# Substitutions in a minibinder against an AraC/XylS-type helix-turn-helix protein

Target, an HTH araC/xylS-type domain-containing protein from an Acidobacteriota bacterium: MLWSSRPINTKAFDYYPSLRKVREHFEISYAEPLSLAAAAAIASLEAKHFSKVFRKKVGIGFKEWMDVVRIGKAMDAIQAEYQSLSDIAFAVGFQDLRTFQRAFKEHAHMRPREYRREIMIHLDNPQVV

Starting minibinder, 87 residues: NEEEEKILRRIRTILIYLQWKAFLALDSPSYTIEQIEQMISQTKEVVKEVSEIKLKDEENQKEAEEYKKEFEQVIKELEELLKEKKQ

Modelled complex:
Amino acid sequence: MLWSSRPINTKAFDYYPSLRKVREHFEISYAEPLSLAAAAAIASLEAKHFSKVFRKKVGIGFKEWMDVVRIGKAMDAIQAEYQSLSDIAFAVGFQDLRTFQRAFKEHAHMRPREYRREIMIHLDNPQVV
Amino acid sequence: NEEEEKILRRIRTILIYLQWKAFLALDSPSYTIEQIEQMISQTKEVVKEVSEIKLKDEENQKEAEEYKKEFEQVIKELEELLKEKKQ
Repeated sequence: MLWSSRPINTKAFDYYPSLRKVREHFEISYAEPLSLAAAAAIASLEAKHFSKVFRKKVGIGFKEWMDVVRIGKAMDAIQAEYQSLSDIAFAVGFQDLRTFQRAFKEHAHMRPREYRREIMIHLDNPQVV
Repeated sequence: NEEEEKILRRIRTILIYLQWKAFLALDSPSYTIEQIEQMISQTKEVVKEVSEIKLKDEENQKEAEEYKKEFEQVIKELEELLKEKKQ
């Protein structure tokens, strides 16, 4: 709930093979650019129809969903080893640091630097305080 | 109280992280049973730690209890996922 104000229906990928193909592709290639048209081609759908179906069944737009996945990957990368936030942003598929920081703040409700500070203290030895 | 606000911010940050991890596990077929079990165990340890916290400010204590309920919801979702993967 805190990480998103919109419900995301992940079961849509189980029910709709066209959406599942896109998710399967993006899970492997999330660090690479993926246009709406390319995703629609993977789904074997016309681009405008793909965009509408994705939003209706998943609950958020396709581009927002890609950001949500990439930010989750960034959270994992932040805890895995110390890297610059710029390196992490590019490693998870953002094309510049400012776009990454904006997306991270929008979806995680804190800045990436603040998240790193708070989460790295606890991940090897979970302690709330 | 700045000290209590820092504690709540830390709890909230851990909650956001665990909710995102749960989302990734639900969204990706590549998560293993062992990975999901480890996520459940980690979240249960956080619930235990949050349950032991006593804050002086009543509104802050209520906020901590609300976060605890959200951690418990994460556990429930992961346990349901685990059952599906074992079948």

In the starting model, binder helix 1 lay across the target. Its middle, around W20 and F23, met target W3, V68, I71, G72, M75 and H107. Binder T13 and Y17 faced target Y115 and I119, while the end of the helix approached target T10 and R23. From helix 2, binder E49 reached the target's C-terminal tail.

All structures and binding outcomes here were computational estimates, and none was measured. Each variant carried substitutions in the binder and was compared with the working design, the best one found up to that point.

## Helix 1 and its flanks

R10L+T13S+W20D+D27L was predicted to be strongly unfavorable for binding. No reliable complex emerged. Binder W20 had occupied a largely nonpolar pocket, where burying a charged aspartate would plausibly be costly, but its effect could not be separated from the other substitutions.

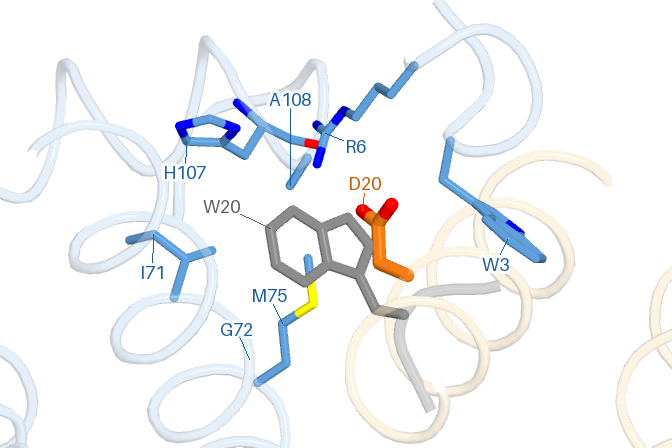
W20D near target W3, I71, M75 and H107, with the old side chain gray, the new one orange and target residues blue. Throughout, dashed lines are the polar contacts of just the one model drawn; the text follows the consensus of the predictions, so the two can differ.

I14L+Y17L+K21R+I53Q was computed to reduce affinity sharply, and its placement on the target was uncertain. Previously, binder I14 had rested on target H122, binder Y17 had hydrogen-bonded to target Q79, and binder K21 had formed a salt bridge with target D76. Binder I53 had only grazed the tail. No single substitution could be blamed.

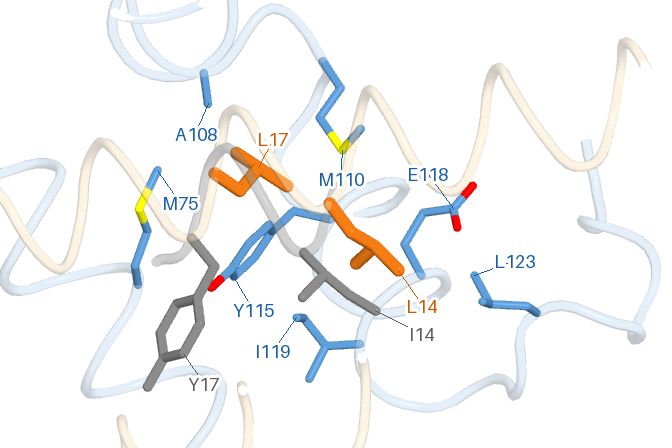
Y17L and I14L near target M75, Y115, I119 and L123.

E70Q probably left the binder holding the target about as tightly, according to the prediction. This helix 3 position brushed target M1 as glutamate and target L2 as glutamine, so its charge seemed to matter little. The starting sequence remained the working design.

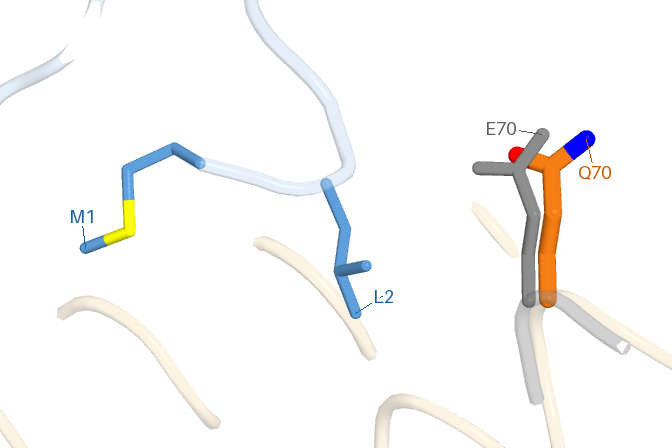
E70Q beside target M1 and L2.

For Y17L+Q19R+F23W+L26Q, the predicted direction of binding was steeply downward. Binder Q19 had hydrogen-bonded to the backbone of target L2, and binder F23 had fitted against target W3, I8 and V68. Larger side chains there, or removal of the Y17 ring, might have spoiled the fit, but there was no dependable model to inspect.

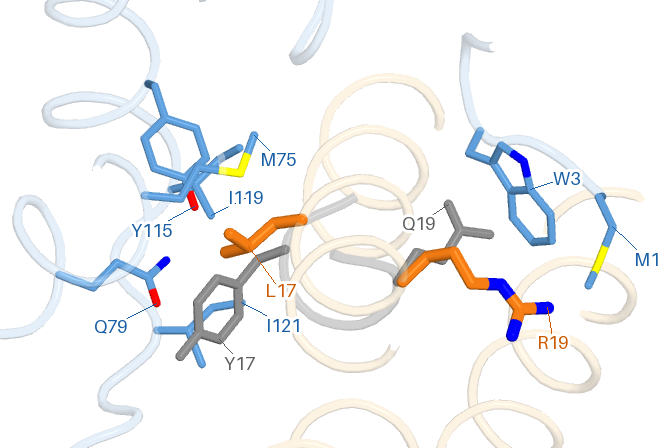
Y17L and Q19R with target M1, W3, Q79, Y115 and I119.

R12K was predicted to be neutral for binding and was not kept. The arginine had leaned on target L2, whereas lysine only skimmed target H109 and M110. Binder W20 gained a hydrogen bond to the backbone of target H107, and binder I53 met target V129, with no net benefit.

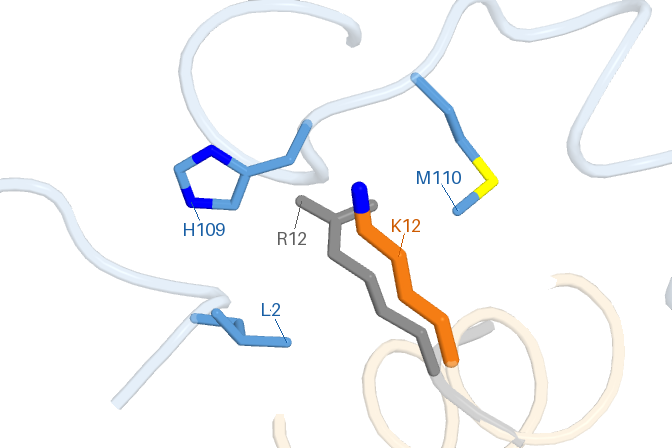
R12K with target L2, H109 and M110.

Y17I was a strongly affinity-reducing change in the calculation, which could no longer place the binder reliably. Tyrosine had lain against target Q79, Y115 and I119 and hydrogen-bonded to that glutamine. Isoleucine lacks its reach, ring and hydroxyl. A need for some of these features would also fit both earlier variants containing Y17L.

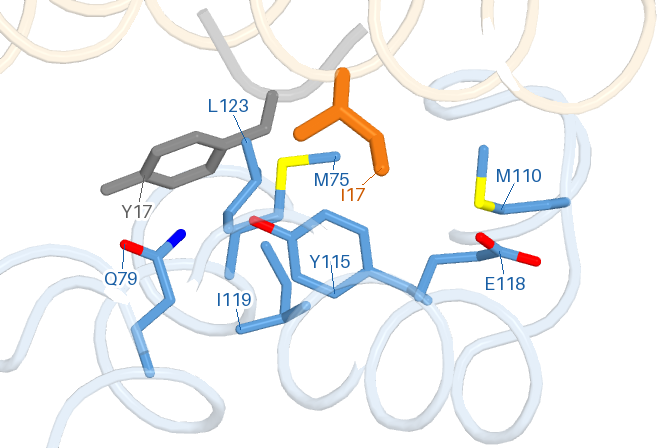
Y17I among target M75, Q79, Y115 and I119.

## The target's tail and the polar rim

I16L+L26Y+D27S+E49Q was expected to leave the binder binding less tightly. Binder residue 16 left target L2 for M75, M110 and Y115 while staying on target A108. Binder Y26 took over the packing against target T10 that residue 27 lost, and binder Q49 hydrogen-bonded to the tail's backbone. These contacts did not explain the decline.

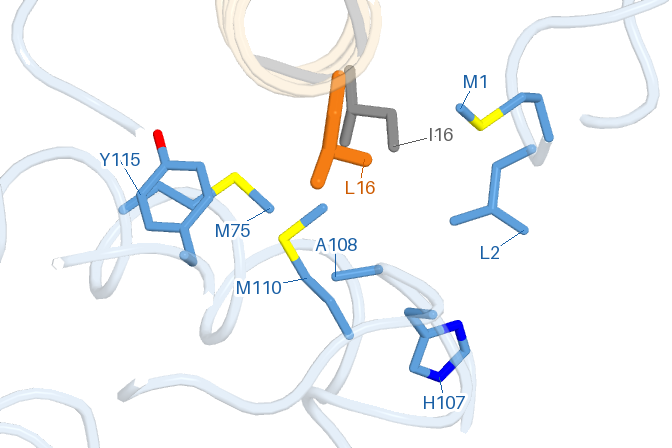
I16L with target L2, M75, A108, M110 and Y115.

For E49Q alone, predicted binding moved upward. Glutamine kept the hydrogen bond to the backbone of target V128 and added one to that of P126, although packing against target Q127 lapsed. Binder Y67 also met target M1. Unlike a carboxylate, an amide can donate to a backbone carbonyl, which may explain the gain. E49Q entered the working design, and its result suggested that the preceding loss came from among its companions.

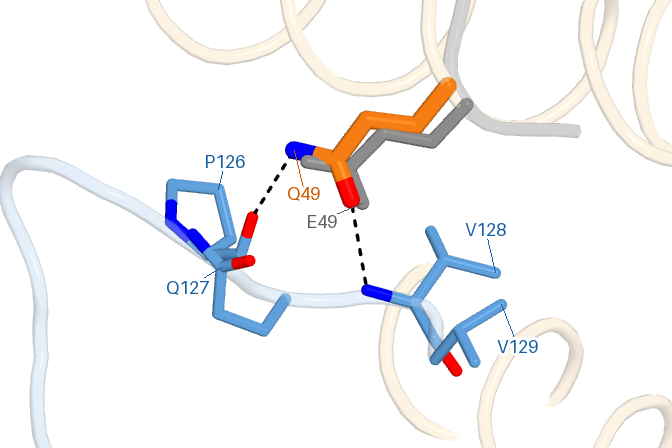
E49Q beside target P126, Q127, V128 and V129.

D27Q was computed to be neutral for binding and was set aside. At the end of helix 1, glutamine preserved the packing on target T10 and the backbone hydrogen bond to target R23, but lost touch with target W65. A negative charge appeared dispensable here.

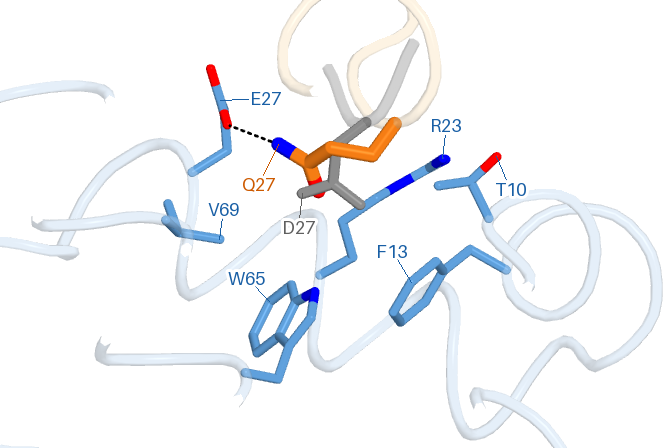
D27Q with target T10, R23 and W65.

K21R came out as an affinity-reducing change in the prediction. In these models, both lysine and arginine made only glancing contact with target D76. Binder I14 gained target H122 and binder Y67 lost target M1, but neither shift clearly accounted for the result. Conserving the charge was evidently not enough.

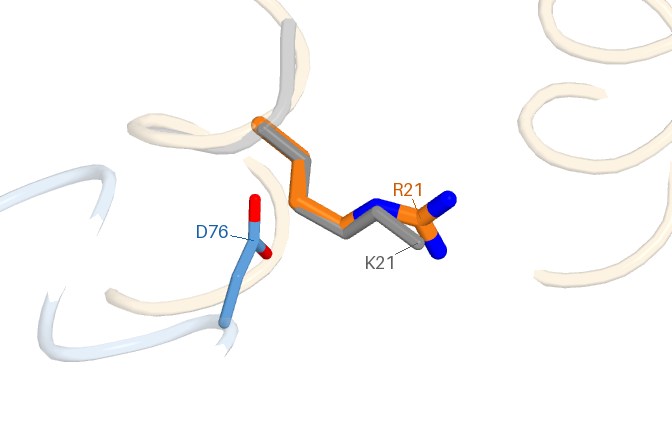
K21R beside target D76.

## The central pocket and its surroundings

W20F was predicted to leave the binder binding far more tightly. Phenylalanine retained the contacts with target W3, V68, I71, G72, M75 and H107 and added A108. Binder L26 gained a backbone hydrogen bond to target T10, while binder Y17 lost contacts with target M75 and D76. The smaller, wholly nonpolar ring may have let the helix seat better. W20F was carried forward alongside E49Q.

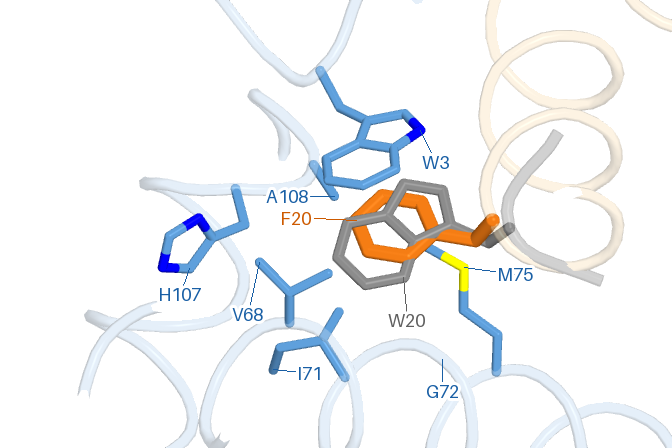
W20F among target W3, V68, I71, G72, M75, H107 and A108.

With L26P, modelled binding fell steeply. Leucine had touched target T10 and hydrogen-bonded to it through the backbone. Proline instead sat against target W65 and V69 in a shifted pose, where binder F20 lost target A108 and binder F23 lost target I8. Proline has no backbone NH and may have distorted the end of the helix.

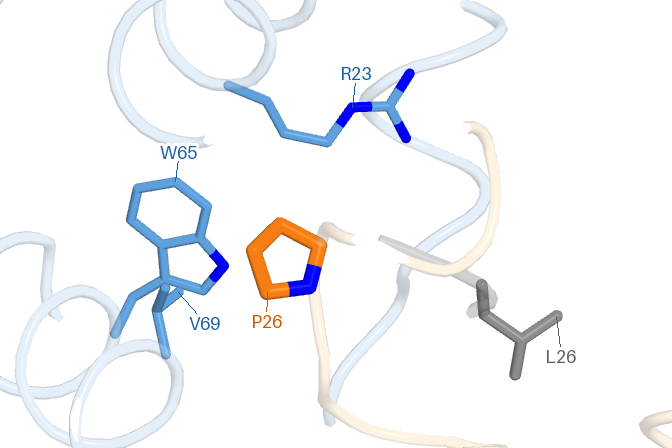
L26P near target R23, W65 and V69, with the old binder laid onto the new pose.

E77H was neutral for predicted binding and was not adopted. The helix 3 glutamate had scarcely reached target M1, and histidine found no lasting partner, consistent with a position outside the main interface.

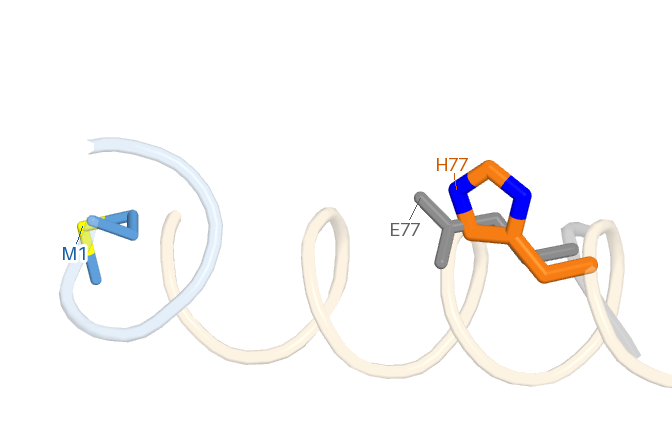
E77H near target M1.

D27R was computed to be a severely affinity-reducing change, with no trustworthy bound arrangement. In the working design, aspartate had hydrogen-bonded to target W65 and made a backbone hydrogen bond to target R23. Because glutamine had been tolerated earlier, arginine's bulk or its positive charge near target R23 seemed a likelier cause than loss of the acid.

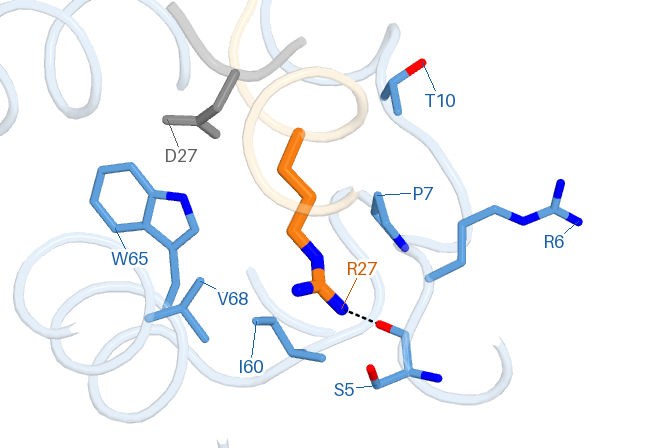
D27R with target R6, T10, W65 and V68.

K6Q+R12H+Q19Y+Q38F probably loosened binding, by the model's estimate. Binder positions 6 and 12 gave up only faint contacts. Binder Y19 lay against target L2 and W3 without glutamine's hydrogen bond to the L2 backbone, and binder F38, in helix 2, replaced a hydrogen bond to target D124 with simple packing. Trading polar bonds for aromatic bulk may have hurt, though no substitution was tested alone.

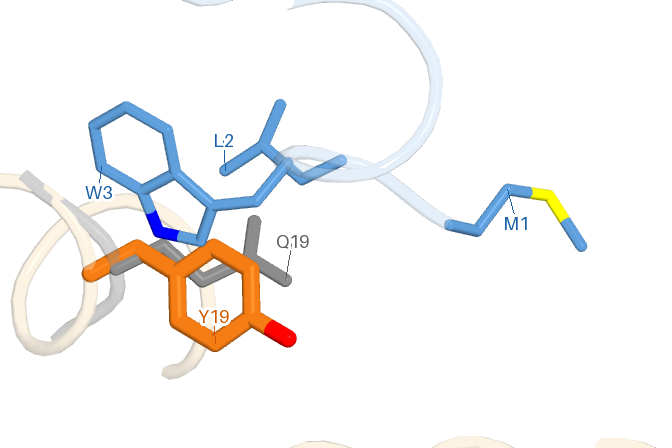
Q19Y beside target M1, L2 and W3.

For F20Y, the computed direction of binding was downward. Tyrosine formed hydrogen bonds to target H107 and its backbone and reached target L2, but lost target W3 and A108. The new bonds apparently did not repay the cost of fitting a hydroxyl into this pocket. Both rings bearing a polar group, tryptophan and tyrosine, thus ranked below phenylalanine.

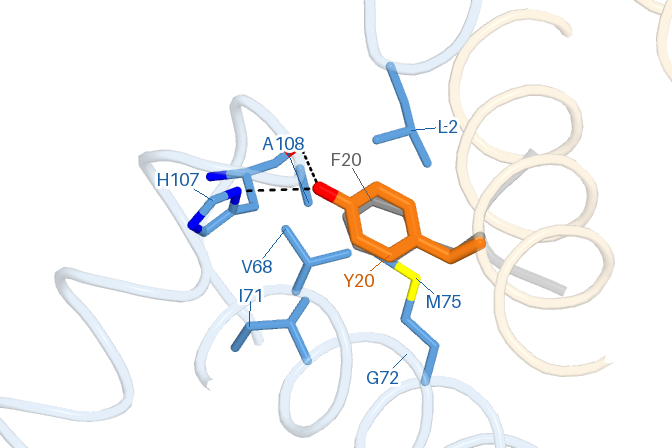
F20Y among target L2, I71, M75, H107 and A108.

## Along helix 1 and into the following loop

T13L was predicted to be highly unfavorable for binding. Threonine had nestled among target M110, Y115, E118 and I119, of which leucine kept only M110 and E118. Farther along, binder F20 lost target A108, and binder F23 and L24 lost target V69. The larger side chain may have wedged the helix away from the surface.

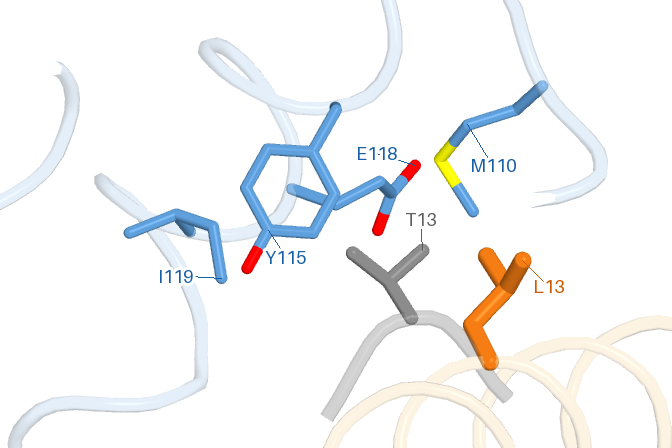
T13L among target M110, Y115, E118 and I119.

L15A reduced the modelled affinity. Neither side chain held a persistent target contact, so direct packing offered no explanation. The backbone hydrogen bond from binder L26 to target T10 disappeared, hinting at an indirect effect on how the helix sat.

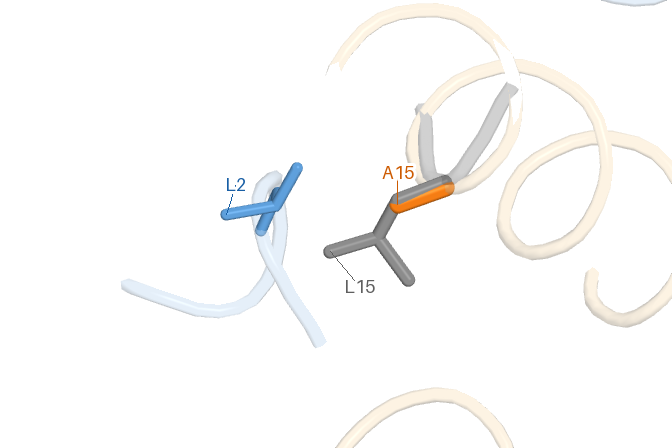
L15A near target L2.

I14L+K21M+D27Q+P29N was expected to leave the binder binding more tightly. Binder residue 14 moved from target P126 and V128 to L123. Binder K21 had formed a salt bridge with target D76 in this working design, whereas methionine lay against target G72 and D76. Binder Q27 kept the hydrogen bonds to target R23 and W65 and now rested on target T10, F13 and V69. In the loop, binder N29 largely withdrew from target R23.

Broader packing may have outweighed the lost salt bridge, but the credit belonged to the group, especially as D27Q alone had been neutral in an earlier background. All four substitutions were kept.

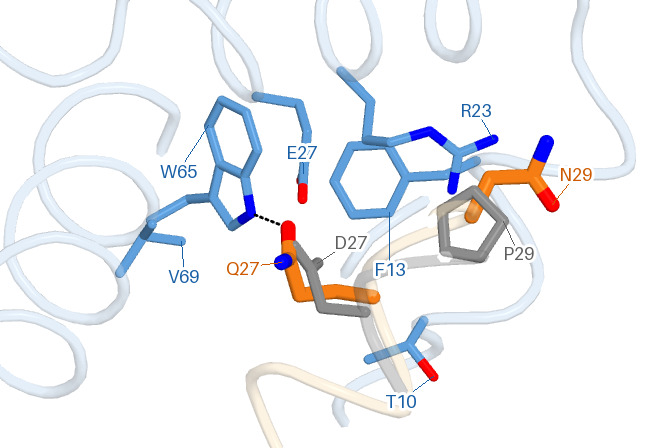
D27Q and P29N with target T10, F13, R23, W65 and V69.

## The whole interface

The best design carried I14L+W20F+K21M+D27Q+P29N+E49Q. It ranked far above the start in predicted binding, and its interface was modelled with confidence.

Final sequence: NEEEEKILRRIRTLLIYLQFMAFLALQSNSYTIEQIEQMISQTKEVVKQVSEIKLKDEENQKEAEEYKKEFEQVIKELEELLKEKKQ

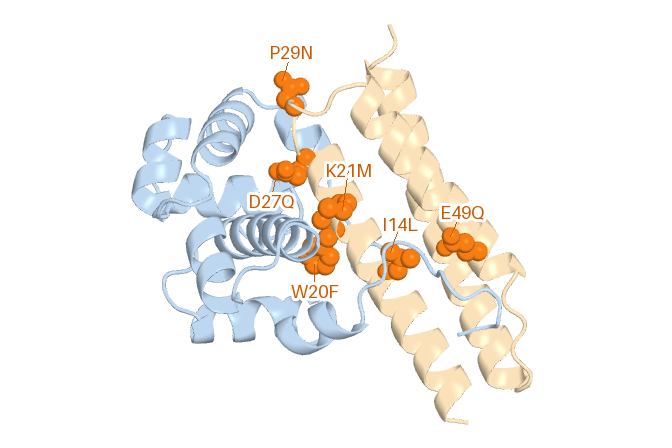
The final complex, with the target pale blue, the binder pale orange and side chains that differ from the start as orange spheres.

The predictions favored a binder built around one helix, with phenylalanine at position 20 in the pocket lined by target V68, I71, G72, M75, H107 and A108. Beside it, they favored a small threonine at binder position 13 and a tyrosine at 17, both against target Y115 and I119. Binder F23 and L24 extended the nonpolar face, though neither was tested alone, and leucine was preferred to alanine at 15.

At the edges, the models favored a neutral amide at binder position 49, able to hydrogen-bond to the backbone of the target's tail, where its partner in the final complex was L123. Binder position 27 accepted aspartate or glutamine. Leucine at 14, methionine at 21 and asparagine at 29 were supported only as a set with that glutamine. The substitutions tried singly at binder positions 12, 70 and 77 made little difference.

The predictions argued against a polar group on the binder's ring at 20, a larger side chain such as leucine at 13, an aliphatic replacement at 17, proline at 26, and arginine at 21 or 27. Added hydrogen bonds did not guarantee better predicted binding, and in the central pocket a well-fitting nonpolar ring was preferred.